Scientist: The target is a prophage protein: MKDLTLKFADRADFSAFMESIGYYDDESMQGDILIDVIGNVYKETGELTEDGEPVCVKEDGYFVNVRIINDAKKSSIFDKYAIVVEHQLRGWM

The starting design is a 64-residue minibinder: SGNRYFVYRKGDASVTVVVDERGNITHSVLNADDEAFDYELIREARRAFDKAVAAGVPLKVPIQ

Predicted structure:
């Protein structure tokens, strides 16, 4: 079992990739590769708006967690998008 | 990882507030189809998080 964090340019980039590998048409792949869409990531700057609300900045990218159940499936199809994160963005829920 | 999570749900959208071991919010993650909501939904989630912390509600941990 192998966990990866992927970074795409945006939601459309992620959707096009998943279509390109045929994920939604392949039941075997869906059983071996689990997808948890993290999505957009925002960080509070510490500043407040004039109305007193926290100011947030969107982190660049659109993030997806992948869990590969069967290690016989190669993770190399994700190499273009896989990143190394210092801290886990979100654990598997 | 020592991170903990608070999940705020509104319809089909969700925001996960990520909290480090020291209790600081490090970031928020949004799983929604409508990016027009992004900023407002994050603000709502932060307000809900603050209420939950004040009420002593325990934060979630990831499943192994």
């Amino acid at each position: 079992m192998k966990d990866l964090t992927l970074k795409f340019a945006d939601r459309a980039d992620f959707s096009a990739f998943m279509e390109s590998i045929g994920y939604y048409d392949d039941e075997s792949m869906q059983g071996d590769i689990l997808i948890d869409v993290i999505g957009n990531v925002y960080k509070e700057t510490g500043e407040l708006t004039e109305d007193g609300e926290p100011v947030c900045v969107k982190e660049d990218g659109y993030f997806v967690n992948v869990r590969i159940i069967n290690d016989a499936k190669k993770s190399s199809i994700f190499d273009k998008y896989a990143i190394v994160v210092e801290h886990q963005l979100r654990g598997w829920m | 990882s020592g991170n903990r999570y608070f999940v705020y749900r509104k319809g089909d959208a969700s925001v996960t507030v990520v909290v480090d071991e020291r209790g600081n919010i490090t970031h928020s993650v949004l799983n929604a189809d409508d990016e027009a909501f992004d900023y407002e939904l994050i603000r709502e989630a932060r307000r809900a998080f603050d209420k939950a912390v004040a009420a002593g509600v325990p934060l979630k941990v990831p499943i192994q």

Where do they meet?

Colleague: Every structure and binding outcome here comes from computational prediction rather than measurement. The binder's third strand pairs with the target strand at N40 and Y42. Its helix faces target Y42, E44, E53 and C56, while its sheet and tail meet the target's L89–M93 loop.

Scientist: Would dropping the design with Y5W, R43L and R46H mean missing a better binder?

Colleague: No, predicted binding declines. Binder Y5, on the first strand, lies against target R90, G91 and M93. On the helix, R43 touches target E53 and R46 forms a salt bridge with target E44. The variant has no reliable pose, and no single swap can be blamed.

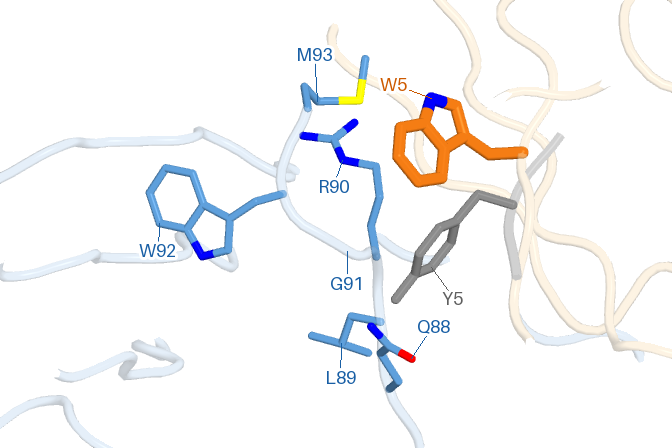
Y5W near target Q88–M93, with the old side chain gray, the new one orange and target residues blue. The close-ups each come from a single predicted structure, whose polar contacts are dashed; the text counts only contacts that most of the models share.

Scientist: Is R46Y alone worse than the working design?

Colleague: Yes, it is predicted to bind worse, with no dependable placement. Neutral tyrosine cannot replace arginine's salt bridge to target E44, which may explain the loss.

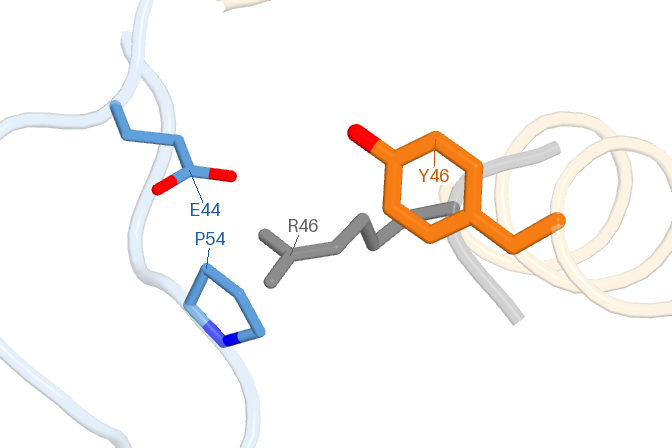
R46Y beside target E44 and P54.

Scientist: Does R47A impair binding?

Colleague: Yes, modelled binding is impaired. This helix arginine pairs with target E53, and alanine offers neither charge nor reach. Without a trustworthy pose, it is unclear which matters.

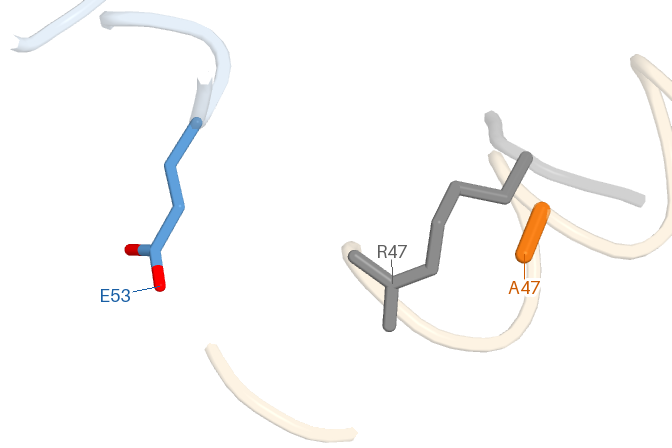
R47A beside target E53.

Scientist: Is binding impaired by I63A?

Colleague: Yes, in the prediction. In the binder's tail, I63 makes a backbone hydrogen bond with target W92 and rests against M93. Alanine probably supplies too little nonpolar surface, though its placement is uncertain.

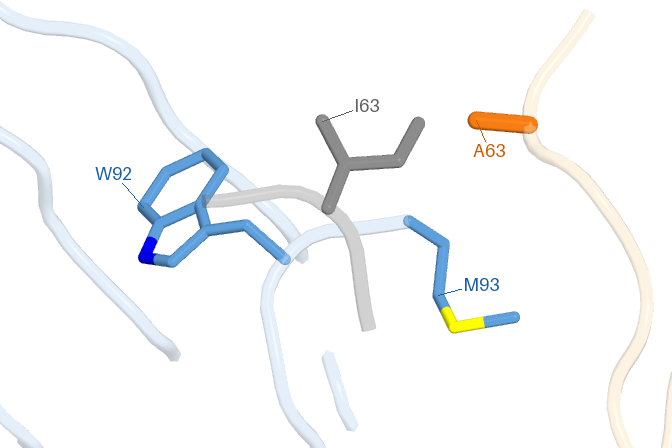
I63A laid onto the earlier pose, near target W92 and M93.

Scientist: Does Y39G reduce the binder's hold?

Colleague: Yes, the predicted hold is reduced, and the pose is unsettled. Binder Y39 hydrogen-bonds to the backbone of target P54 and C56 and leans on C56. Glycine removes that side chain and may also destabilize the helix.

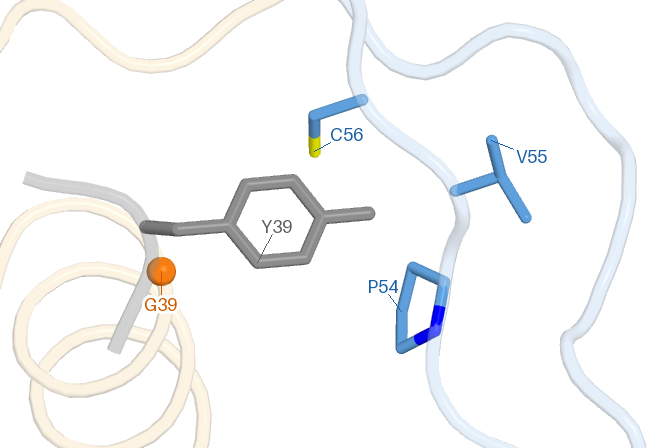
Y39G near target P54, V55 and C56.

Scientist: Do V18F, V29Y and L30T together improve binding?

Colleague: No, predicted binding is worse. Second-strand V18 only grazes target L89. On the third strand, V29 nestles against target I38, V41 and R90, while L30 pairs with target N40 and touches Y42. Larger rings might crowd the sheet, but there is no reliable pose to check.

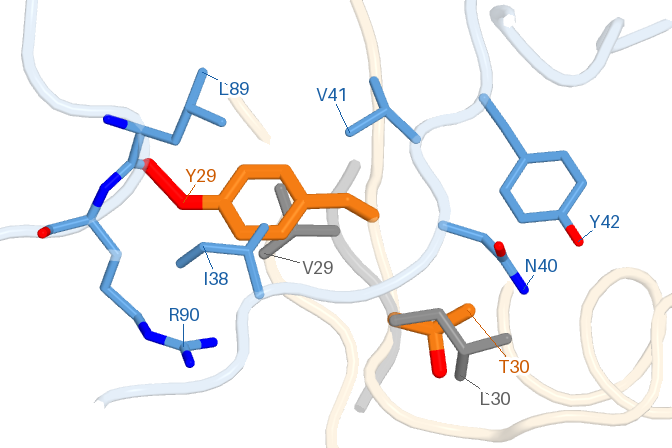
V29Y and L30T near target I38, N40, V41, Y42 and R90.

Scientist: Would I miss a better binder by dropping S28Y, I42R and R47Y?

Colleague: Yes, keep that design; predicted binding improves. On the third strand, Y28 retains serine's backbone bond to target Y42, adds a hydrogen bond to E44 and lies against E44 and C56. On the helix, R42 touches target Y42 as isoleucine does. Y47 has no steady contact, so the salt bridge to target E53 is dispensable in this combination.

Binder T26 also gains a backbone bond to target E44, although some hydrogen bonds to the target's terminal loop disappear. Longer strand pairing and the added ring may help, but no swap is isolated. All three enter the working design.

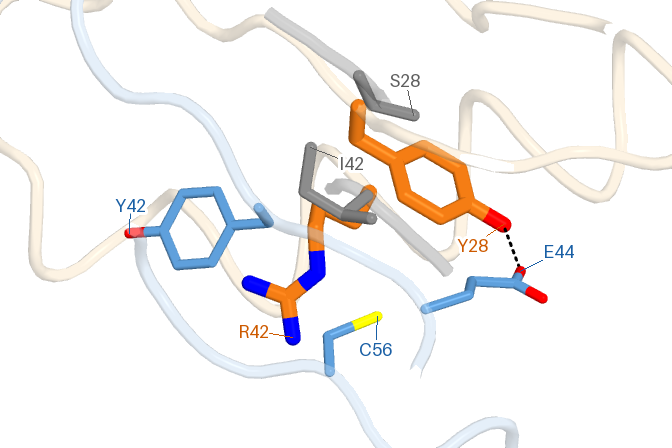
S28Y and I42R near target Y42, E44 and C56.

Scientist: Is N31S worse than that new working design?

Colleague: Yes, far worse in the prediction. N31, in the loop after the third strand, rests against target V37. Serine may not fit there as well, but that modest contact hardly explains so large a loss, and no clear pose emerges.

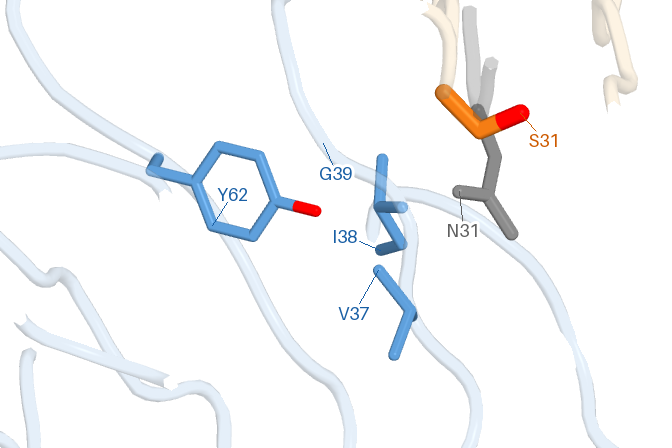
N31S near target V37, I38, G39 and Y62.

Scientist: Do I25F, H27E and E35D impair binding?

Colleague: Yes, computed binding falls sharply, leaving no dependable pose. On the strand, I25 touches target E44, and H27 touches target V41, Y42, K43 and L89. Helix residue E35 hydrogen-bonds to target N40. A charge in partly nonpolar surroundings, a bulkier ring or a shorter acid could each contribute.

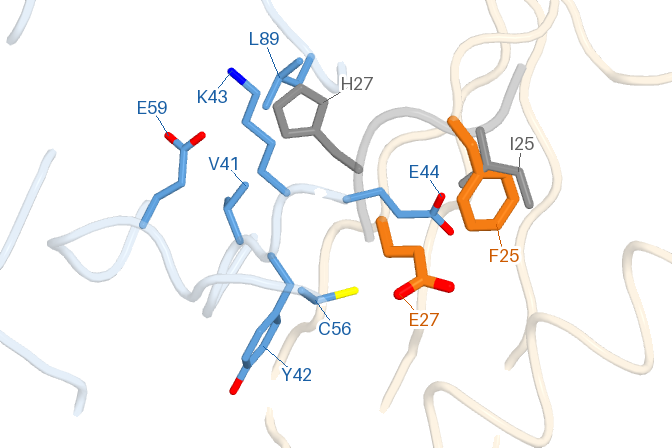
H27E and I25F laid onto the earlier pose, near target V41–E44 and L89.

Scientist: Is binding impaired by R42E?

Colleague: Yes, severely, according to the prediction. Binder R42 lies against target Y42. Arginine's flat, positive end suits an aromatic ring, whereas a shorter, negative glutamate probably does not. The variant cannot be placed reliably.

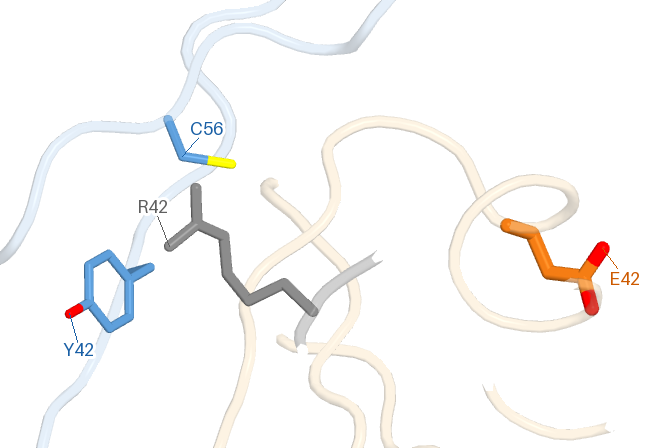
R42E laid onto the earlier pose, near target Y42 and C56.

Scientist: Do V29K, N31L and D38Y loosen the hold?

Colleague: Yes, the predicted hold is much weaker, with no settled pose. Binder V29 and N31 touch target I38 and V37 respectively, and helix residue D38 hydrogen-bonds to target N40 and Y42. Lysine may suit the nonpolar patch poorly, and tyrosine may disrupt those bonds, but the effects cannot be separated.

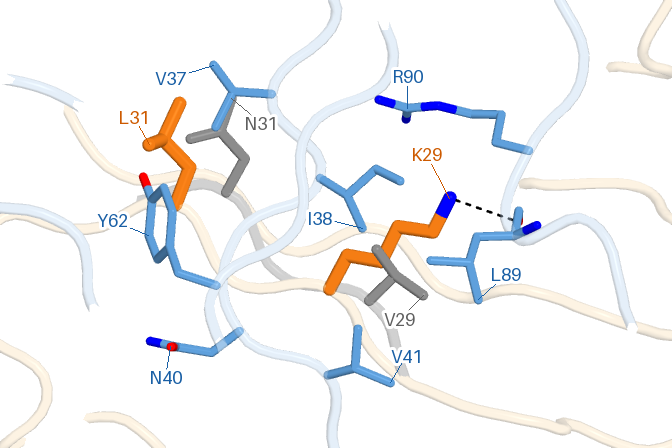
V29K and N31L near target V37, I38, N40 and V41.

Scientist: Does H27Y make it bind better?

Colleague: Yes, predicted binding rises greatly, and the pose shifts. Where histidine touches target V41, Y42, K43 and L89, Y27 takes over binder Y28's role: a backbone bond to target Y42, a hydrogen bond to E44, and packing against E44 and C56.

Binder Y28 now lies against target I38, V41, L89 and R90, and binder I25 replaces T26 in pairing with target E44. The strand appears to slide by one residue, plausibly giving each tyrosine both a packing surface and a polar partner. H27Y joins the working design.

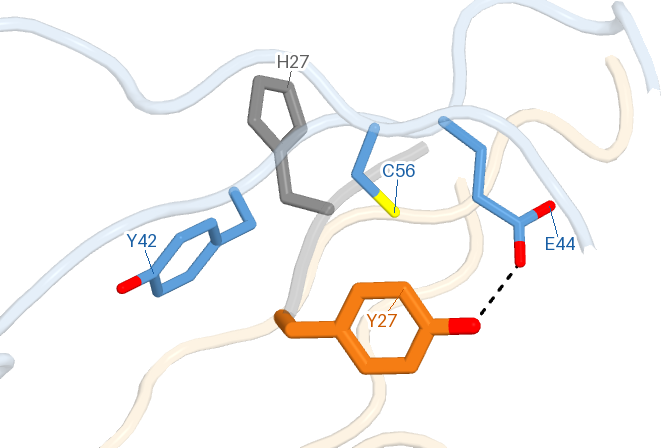
H27Y near target Y42, E44 and C56, with the old binder laid onto the new pose.

Scientist: I'm tempted to drop R42I, which restores the starting residue. Would I miss a better binder?

Colleague: No, drop it; predicted binding declines steeply. Isoleucine still touches target Y42, but the pose shifts, and binder I25 and T16 lose their hydrogen bonds to target E44 and R90 respectively. This isolated swap suggests that arginine supports the arrangement in a way nonpolar contact alone does not.

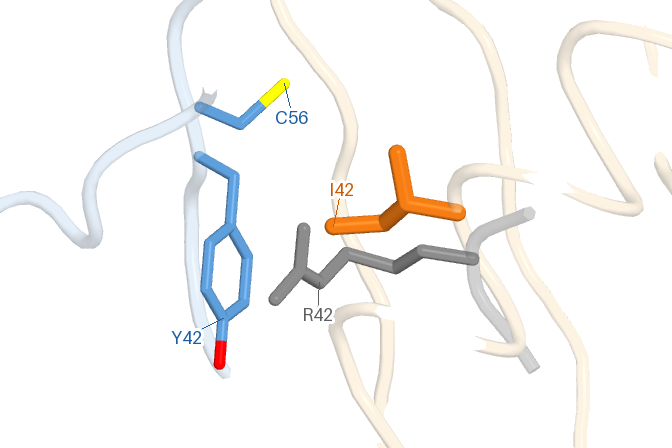
R42I beside target Y42 and C56.

Scientist: Is R42I combined with T16V and Y39R worse than the working design?

Colleague: Yes, it is predicted to be worse. On the second strand, V16 trades threonine's hydrogen bond to target R90 for packing against R90 and M93. Binder Y39 only brushes target E53, whereas R39 reaches target Y42 and bonds to the backbone of C56. Binder I42 still touches target Y42. The added swaps may partly offset losing R42.

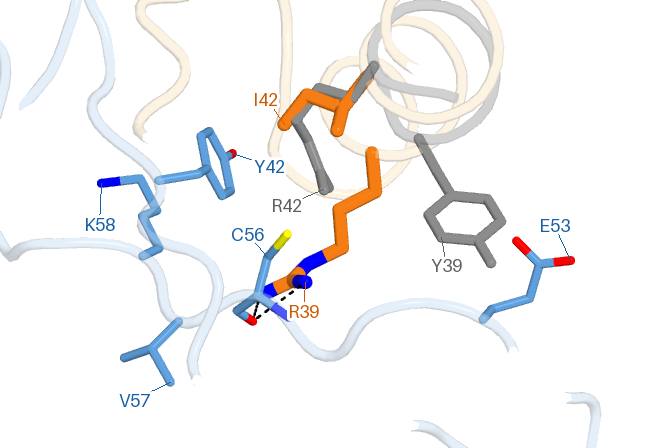
Y39R and R42I near target Y42, E53 and C56–K58.

Scientist: Does A48E impair binding?

Colleague: No, predicted binding stays about the same. Neither residue at this helix position steadily contacts the target, which probably explains the tolerance. Binder D38 gains a hydrogen bond to target N40, but the swap is not carried forward.

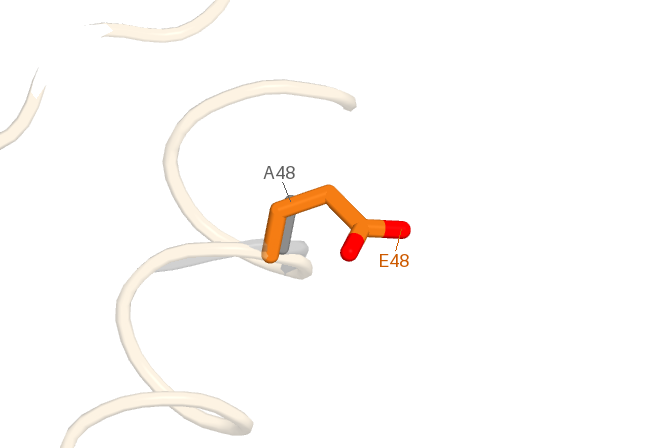
A48E, with no target residue close enough to draw.

Scientist: Is binding impaired by R42K, I63F and Q64E?

Colleague: Yes, modelled binding is greatly impaired. Lysine keeps the contact with target Y42 and adds C56, while both tail positions only skim the target's terminal loop before and after. The contacts don't explain the drop. Lysine lacks arginine's flat end, but the tail swaps could also be responsible.

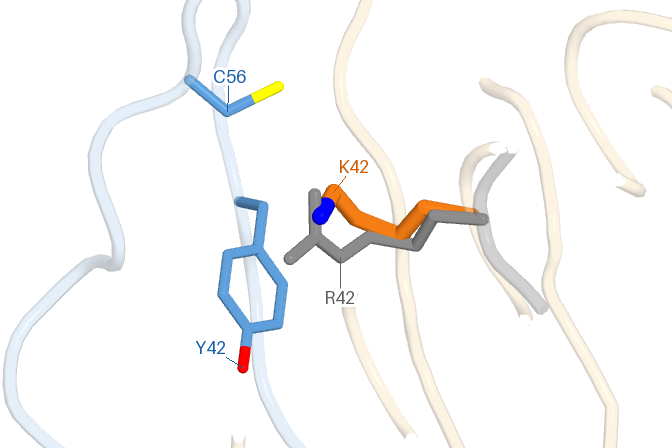
R42K beside target Y42 and C56.

Scientist: Do T26Q, Y28I and D38I reduce the hold?

Colleague: Yes, the expected hold is far weaker, and no reliable pose remains. Binder T26 touches target K43, Y28 covers the patch around target I38 and bonds to the backbone of L89, and D38 hydrogen-bonds to target Y42. Isoleucine side chains cannot hydrogen-bond, which may contribute to the combined loss.

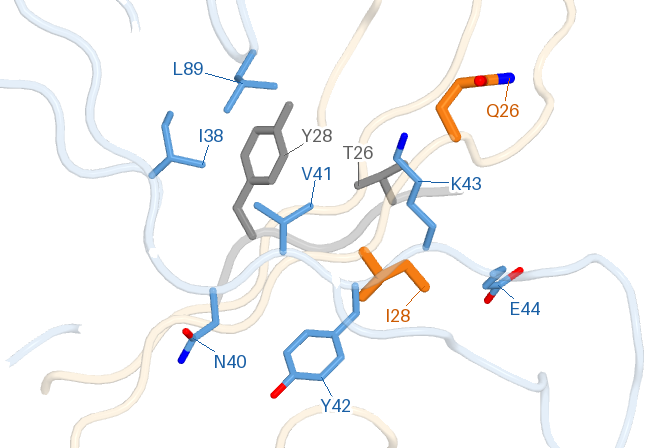
Y28I and T26Q laid onto the earlier pose, near target I38, V41, K43 and L89.

Scientist: Which design is best overall?

Colleague: The one carrying H27Y, S28Y, I42R and R47Y. It has a confidently modelled interface and is predicted to bind far better than the start: SGNRYFVYRKGDASVTVVVDERGNITYYVLNADDEAFDYELRREARYAFDKAVAAGVPLKVPIQ

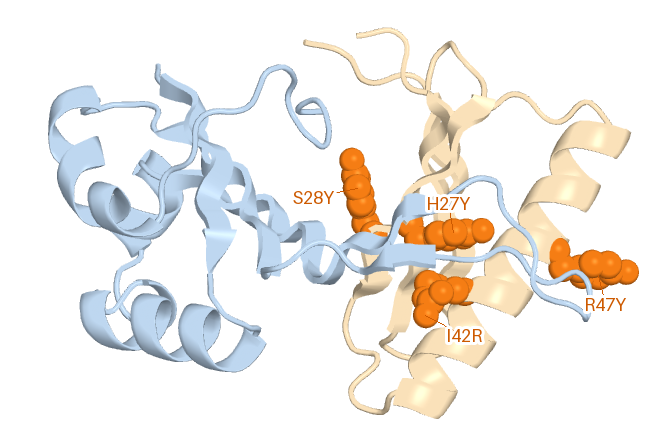
The final complex, with the target pale blue, the binder pale orange and side chains that differ from the start as orange spheres.

Scientist: What does this target want from a binder?

Colleague: The predictions favor a strand that pairs with target E44, Y42 and N40 through binder positions 25, 27 and 29. They favor tyrosine at 27, against target E44 and C56, and at 28, against target I38, V41, L89 and R90, followed by nonpolar V29 and L30.

On the helix, they favor arginine at 42 against target Y42, alongside the hydrogen-bonding D38. The best model also pairs binder R43 and R46 with target E53 and E44, binder N31 and D33 with target R11, and binder T16 with target R90.

They argue against glutamate or isoleucine at binder position 42 and serine at 31 and, in the starting pose, against tyrosine at 46 or stripping the side chains at 39, 47 or 63. Position 48 tolerates glutamate. Because one swap can shift the whole strand, each preference is best read with the pose it comes from.